Side-chain substitutions in a minibinder against a winged helix domain

A surface that mixes nonpolar side chains with acidic and basic ones poses a chemical problem: a binder must cover it without stranding charges away from water. Here that surface belongs to a winged helix DNA-binding domain-containing protein from Actinomycetes, and its partner is a 94-residue minibinder. All structures, and all judgments of binding, are computed rather than measured.

Target sequence: MFSCEFPKMSHPSKDLDTLIHPPLGFSLIAALCNLEDVDLRFLADLLEVGDSILSQTLAAMRDAGLVEVHEESAGRRNRTWVGVTDEGRRAFNRHVEALREIIASGT

Starting binder, the first baseline: SNAIAIAAFIIVKIGRLLPIIRRDIEEVRRTGENEEGQKVLDALRRVRKLIRNLLERLRNIPGSDRERRALRRQLRRTERLIREIRRVRRANAQ

The two are predicted to dock like this:
């Protein structure tokens, strides 16, 4: 009845963060972890994504507490700045640890 | 501790971004628009900072030689482009 082991190593994918696992999410948090606050245009250019998709992803991450999004009114234009939160850094580190365990178990 | 994975992804993105920025430098040279030149310079400075931060994080990480060599190569490319856009902007300002 309970003969199966719970193969922790064969299912580390359960520990992957659903916002960070997609390539855009991973790249976004990775970049933000290595930068102080950056503007939205730089992120869009670096990550090669359209503004709409980037904004949707950032909104989801902000709602999950992984990033902060700040708008700054200066003269004739608004600028949007993005930074990673402490929770975002922790979530990214947990995600990478889960990936490392998957890789270690796959040979 | 996760610095190698971060570096690997970011190296790919920088490698794709820098040719685009080089094309932007040529456009600024042709048009003479120094406001656009300032945006190019700002982007390059952020790329440089990203590379430097990654190199610092990798400094004490065993097994990171491949990533550090790639980052140093991209740093040299970035610094050449910074010098180039500065020359373009000085020429346009006359």
């Amino acid at each position: 009845m309970f003969s199966c082991e719970f193969p922790k190593m064969s299912h580390p994918s359960k520990d992957l963060d659903t916002l960070i696992h997609p390539p855009l999410g991973f790249s976004l948090i990775a970049a933000l972890c290595n930068l102080e606050d950056v503007d939205l245009r730089f992120l869009a250019d670096l990550l090669e994504v359209g503004d709409s998709i980037l904004s949707q992803t950032l909104a989801a991450m902000r709602d999950a507490g992984l990033v902060e999004v700040h708008e700054e009114s200066a003269g004739r234009r608004n600028r949007t700045w993005v930074g990673v939160t402490d929770e975002g850094r922790r979530a990214f580190n947990r995600h990478v640890e889960a990936l490392r365990e998957i890789i270690a178990s796959g040979t | 501790s996760n610095a190698i994975a971060i570096a690997a992804f970011i190296i790919v993105k920088i490698g794709r971004l820098l040719p685009i920025i080089r094309r932007d430098i040529e456009e600024v040279r042709r048009t003479g628009e120094n406001e656009e030149g300032q945006k190019v310079l700002d982007a390059l400075r952020r790329v440089r900072k990203l590379i430097r931060n990654l190199l610092e994080r990798l400094r004490n990480i065993p097994g990171s030689d491949r990533e550090r060599r790639a980052l140093r190569r991209q740093l040299r490319r970035t610094e050449r482009l910074i010098r180039e856009i500065r020359r373009v902007r000085r020429a346009n300002a006359q």

1. R57N replaces a helix 2 arginine that hydrogen-bonds to the target's Cys33 backbone and Asn34, near target Arg89. All told, the variant is predicted to bind no differently, and the baseline stays. Asn57 keeps only the Asn34 hydrogen bond; relief of repulsion from Arg89 may offset the lost contacts.

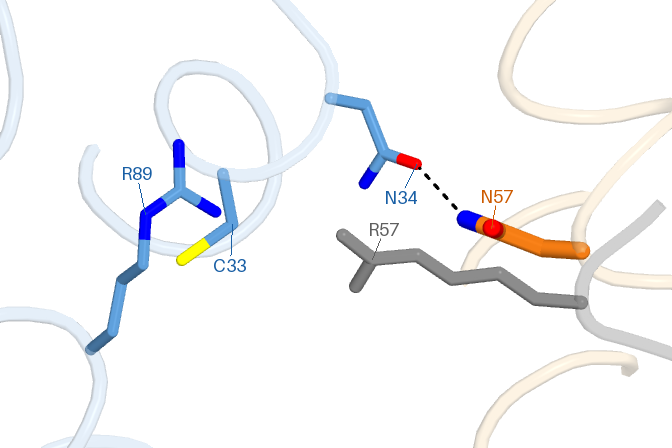
R57N beside target Cys33, Asn34 and Arg89, with the old side chain gray, the new one orange and target residues blue. In every panel, a dashed line is a polar contact in that particular model; only those that persist from model to model count as bonds in the text.

2. K13I, E35Y and R46I replace residues that meet, respectively, target Leu46, Arg77 and a patch including Val38, Phe42 and Trp81. Together they lower predicted affinity and are dropped. The complex cannot be modelled reliably, so losing the Arg77 salt bridge is only one possible cause.

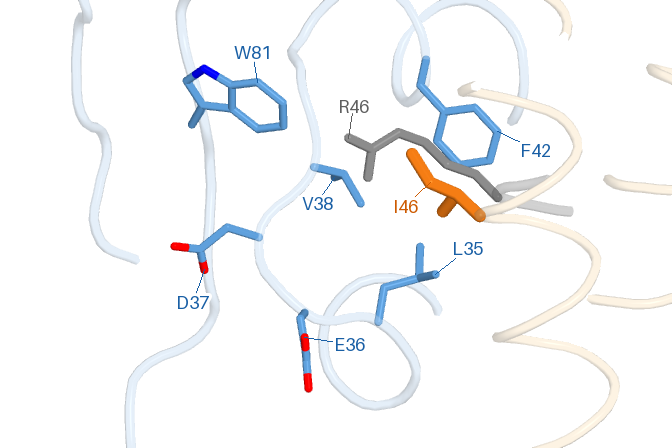
R46I, overlaid on the baseline pose, near target Val38, Phe42 and Trp81.

3. I6V, V47E and L54F alter contacts with target Ala30 and Phe92, with Phe42, and with Asn34, respectively. Predicted binding trails that of the baseline, which stands. No dependable arrangement emerges. A carboxylate against the Phe42 ring could be costly, but its effect is not isolated.

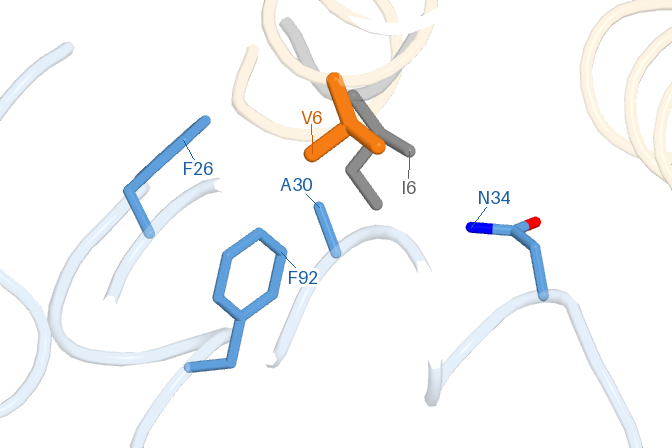
I6V, overlaid on the baseline pose, near target Phe26, Ala30 and Phe92.

4. R46A removes a helix 2 side chain that hydrogen-bonds to the target's Asp37 backbone and lies against Val38, Phe42 and Trp81. The substitution improves predicted binding and enters the baseline. Ala46 touches only Phe42, so the contacts do not explain the gain. Perhaps confining a long, charged side chain here costs more than its interactions repay.

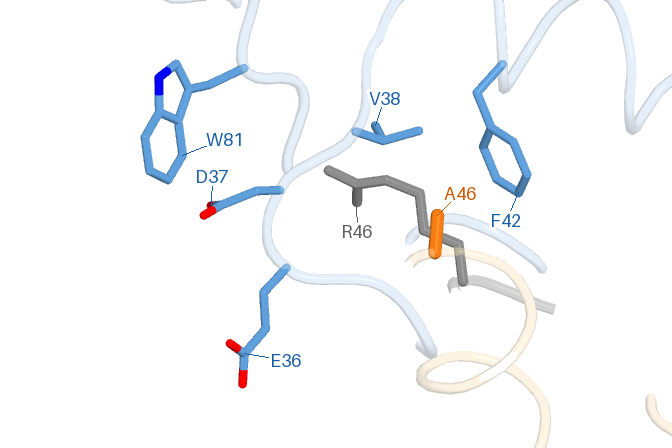
R46A beside target Asp37, Val38, Phe42 and Trp81.

5. F9L, K13H and L17F change helix 1, where Phe9 meets target Ser27, Lys13 meets target Leu46 and Glu48, and Leu17 meets target Asp45 and Leu46. The design is a far weaker predicted hit and is set aside. Its placement is uncertain. Histidine, short and mostly neutral, probably forfeits the Glu48 salt bridge, though any of the three could contribute.

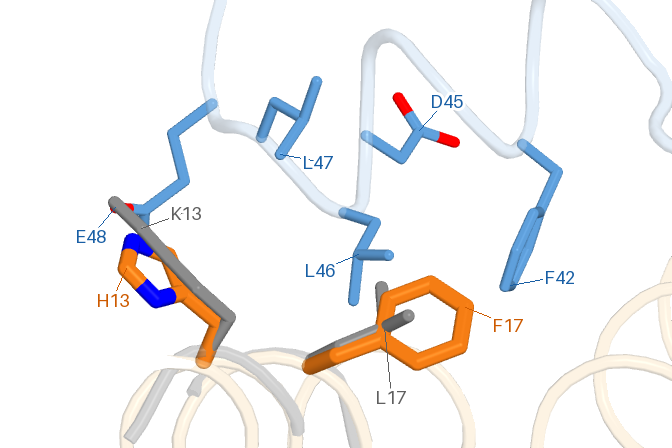
K13H and L17F, overlaid on the baseline pose, near target Asp45, Leu46 and Glu48.

6. L54I swaps the helix 2 leucine resting on target Asn34 for its isomer. All told, the variant is predicted to bind far more weakly, so Leu54 stays. The new contacts cannot be assigned with confidence. Branching next to the backbone may suit the helix or its packing less well.

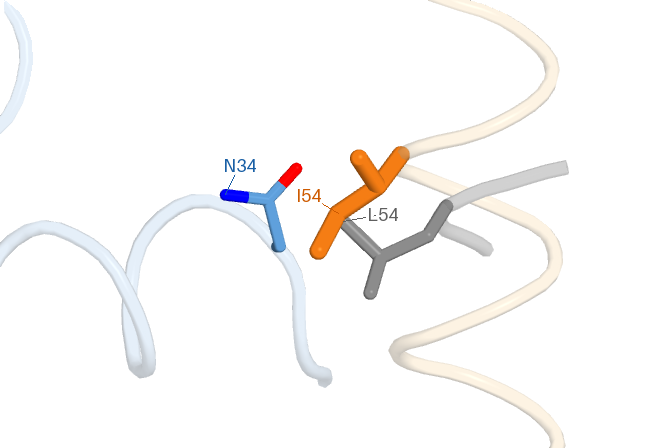
L54I beside target Asn34.

7. F9H, I10W and V47F replace Phe9 on target Ser27, Ile10 grazing target Ala30, Ala31 and Asn34, and Val47 on target Phe42. They are expected to leave the binder far less potent and are not kept. No binding mode is well defined. Two enlarged side chains may crowd the interface, but their effects cannot be separated.

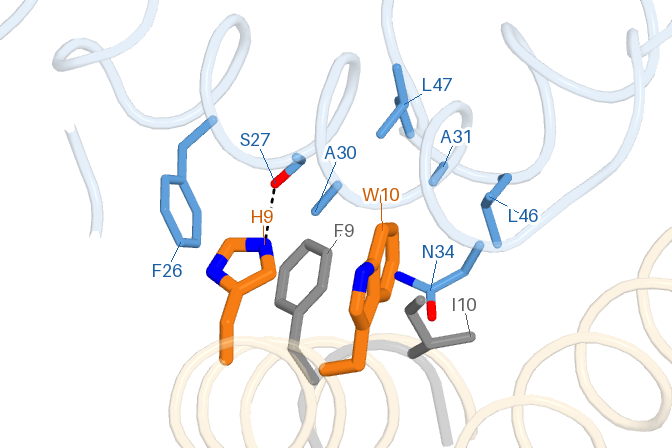
I10W and F9H near target Ser27, Ala30, Ala31 and Asn34.

8. F9I, A46K and V47M alter the contact with target Ser27 and two neighbors facing target Phe42. Modelled binding falls short of the baseline, which is retained. Ile9 shifts to target Phe26, while Lys46 and Met47 still touch Phe42. Lys46 also sits near the like-charged target Arg79, and binder Lys13 loses its salt bridge to target Glu48; either could contribute.

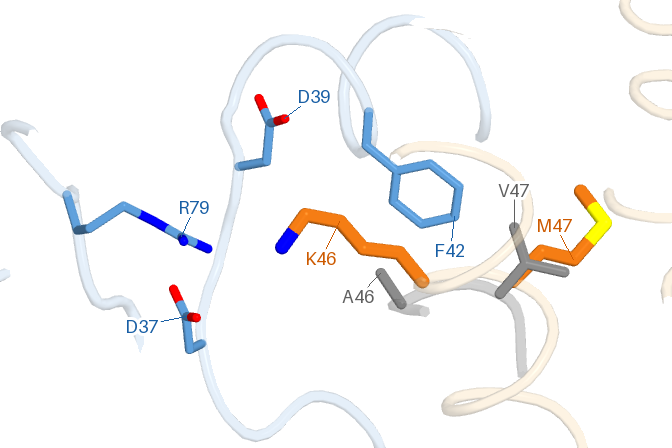
A46K and V47M near target Asp37, Phe42 and Arg79.

9. V47Y puts a phenol ring in place of the valine against target Phe42. It greatly weakens predicted binding, and Val47 stays. The variant has no trustworthy docked structure. Limited room is a plausible reason, since every design so far with a larger residue here fares worse.

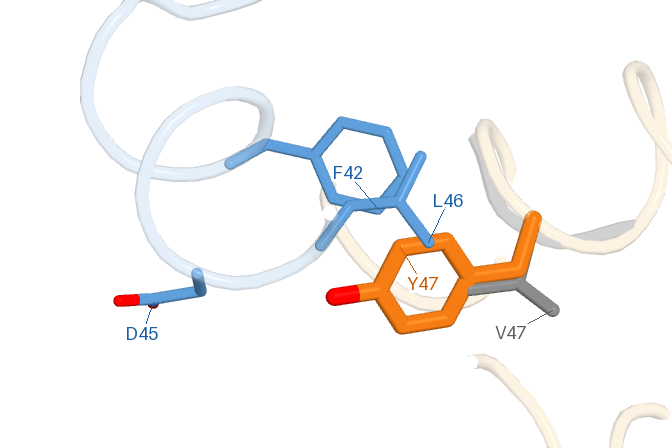
V47Y, overlaid on the baseline pose, near target Phe42, Asp45 and Leu46.

10. K13W replaces the lysine that lies along target Leu46 and pairs with target Glu48. The design is a far weaker predicted hit, so Lys13 remains. Its geometry is unresolved. Like isoleucine and histidine, tryptophan probably cannot stand in for a slender chain ending in a positive charge.

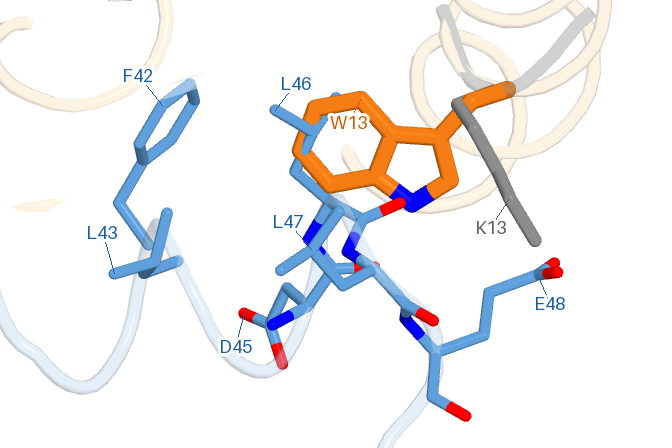
K13W, overlaid on the baseline pose, near target Leu46, Leu47 and Glu48.

11. I10F enlarges the helix 1 residue that only brushes target Ala30, Ala31 and Asn34. All told, the variant is predicted to bind far more strongly and becomes the baseline. Phe10 settles against target Ala30, Ala31 and Leu46, apparently filling space above the small alanines. Nearby packing shifts: binder Ala43 gains target Phe42, while binder Ile6 loses target Phe92. The earlier tryptophan may have been too large, or undermined by its companion substitutions.

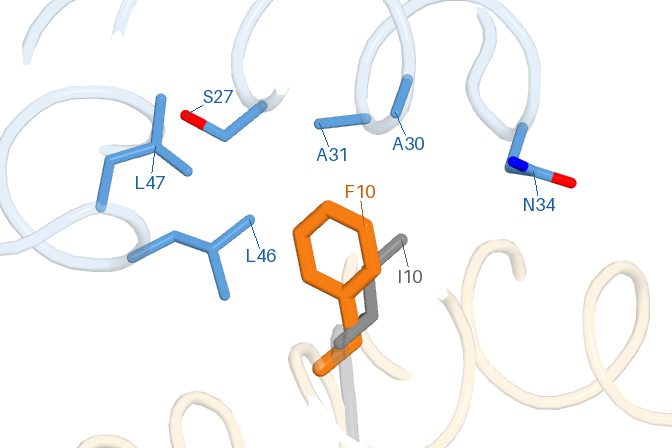
I10F beside target Ala30, Ala31 and Leu46.

12. N2I, K39I and R57N replace Asn2 on target Val96, Lys39 beside target Arg77 and Arg79, and Arg57 on target Asn34. They render the binder more potent in the prediction, and all three carry forward. Ile2 reaches target Val96, Leu99, Arg100 and Ile103, Ile39 rests on Arg77 without repulsion, and Asn57 hydrogen-bonds to Asn34. Since R57N alone was neutral earlier, wider nonpolar contact and charge relief are the likelier causes, though neither is isolated.

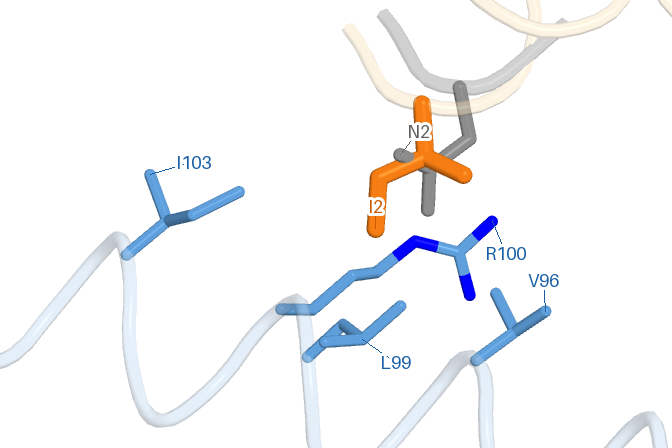
N2I beside target Val96, Leu99, Arg100 and Ile103.

13. P19D, V47T and K49L change a proline with no lasting target contact, the valine on target Phe42, and a lysine salt-bridged to target Glu36. Predicted binding resembles that of the baseline, which stays. Asp19 also makes no steady contact, Thr47 skims Phe42, and Leu49 keeps the packing against target Leu35 and Glu36 without the charge pair. Threonine's valine-like size may explain its tolerance.

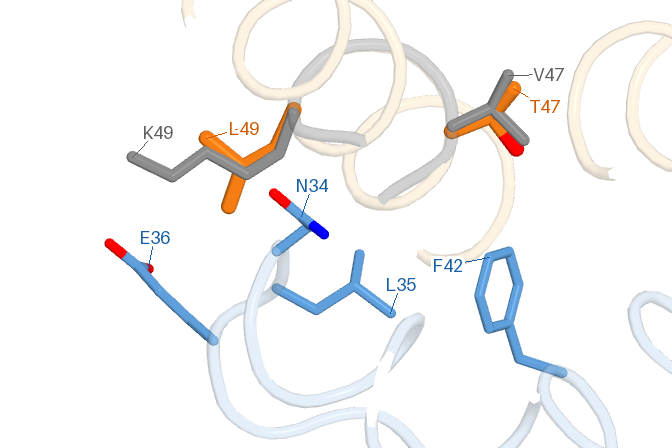
K49L and V47T near target Leu35, Glu36 and Phe42.

14. L54E introduces a charge where leucine now only grazes target Asn34. It sharply weakens predicted binding and is discarded. No reliable complex results, and so light a contact hardly explains the loss. Together with the isoleucine and phenylalanine designs, this suggests that Leu54 supports the binder's own structure.

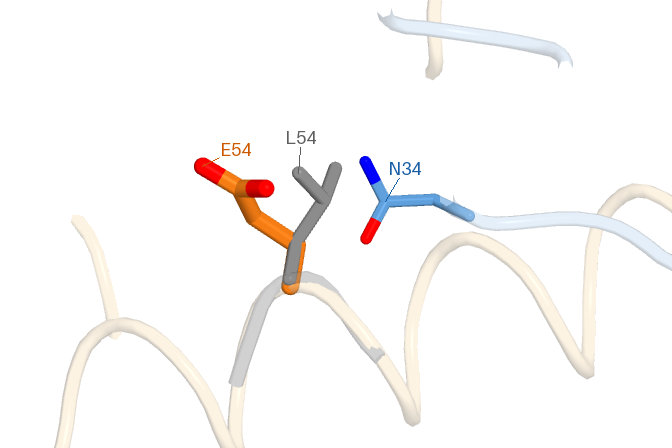
L54E, overlaid on the baseline pose, beside target Asn34.

15. F9R exchanges the ring on target Ser27 for a flexible cation. The design is a comparable predicted hit, leaving the baseline unchanged. Arg9 makes only glancing contact with target Phe26 and Ser27, while binder Phe10 picks up Ser27 and binder Lys13 reaches target Leu47, perhaps compensating.

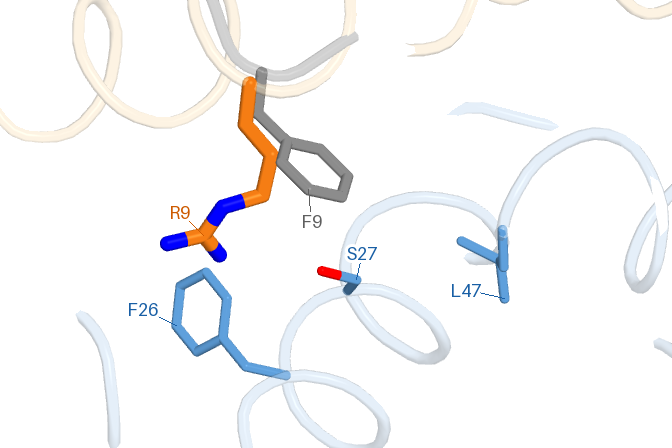
F9R near target Phe26, Ser27 and Leu47.

16. I39D, D42E and K49R alter helix 2 residues facing target Arg77, Arg79 and Glu36, respectively. All told, the variant is predicted to bind about as well and is not adopted. Asp39 pairs with both arginines, and Glu42 keeps the Arg79 bridge. Possible offsets are the closeness of these two acids, Arg49's failure to pair with target Glu36, and the loss of the bridge from the binder's own Glu36 to target Arg77.

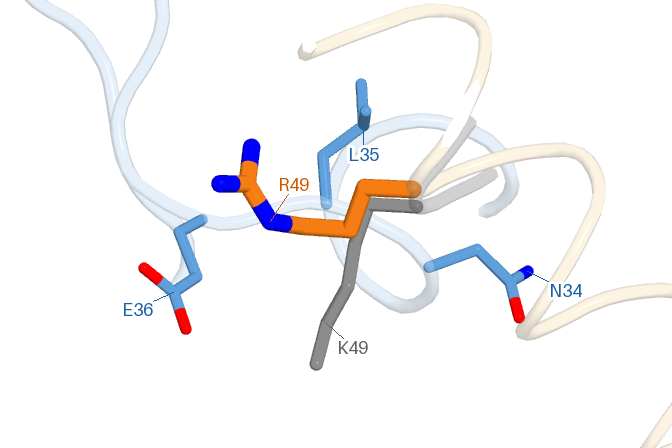
K49R near target Asn34, Leu35 and Glu36.

The best overall is design 12, which carries N2I, I10F, K39I, R46A and R57N and is predicted to bind far more strongly than the start.

Final sequence: SIAIAIAAFFIVKIGRLLPIIRRDIEEVRRTGENEEGQIVLDALRAVRKLIRNLLENLRNIPGSDRERRALRRQLRRTERLIREIRRVRRANAQ

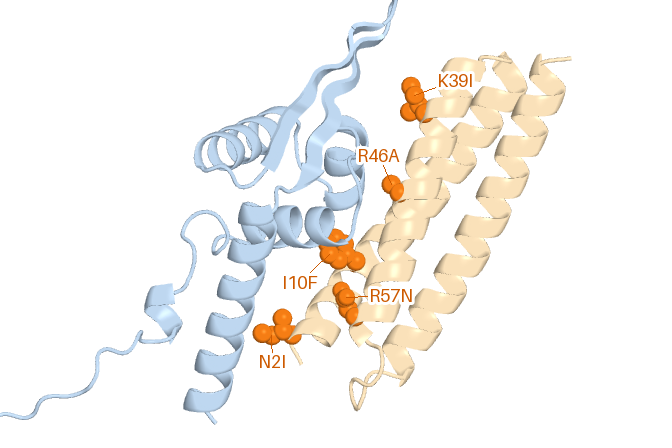
The final complex, with the target pale blue, the binder pale orange and side chains that differ from the start as orange spheres.

On binder helix 1, the predictions favor phenylalanine at position 10, over target Ala30, Ala31 and Leu46, and lysine at 13, paired with target Glu48. Isoleucine at 2, against the target helix bearing Val96 and Ile103, is favored as part of a combination with isoleucine at 39. On helix 2, they favor small residues facing target Phe42, namely alanine at 46 and something valine-sized at 47, along with leucine at 54. Binder positions 9, 49 and 57 appear more forgiving, and added salt bridges at 39 bring no net gain in the combination tried. The predictions argue against bulk at 13 or 47, long cations at 46, and replacing Leu54, however little it touches the target.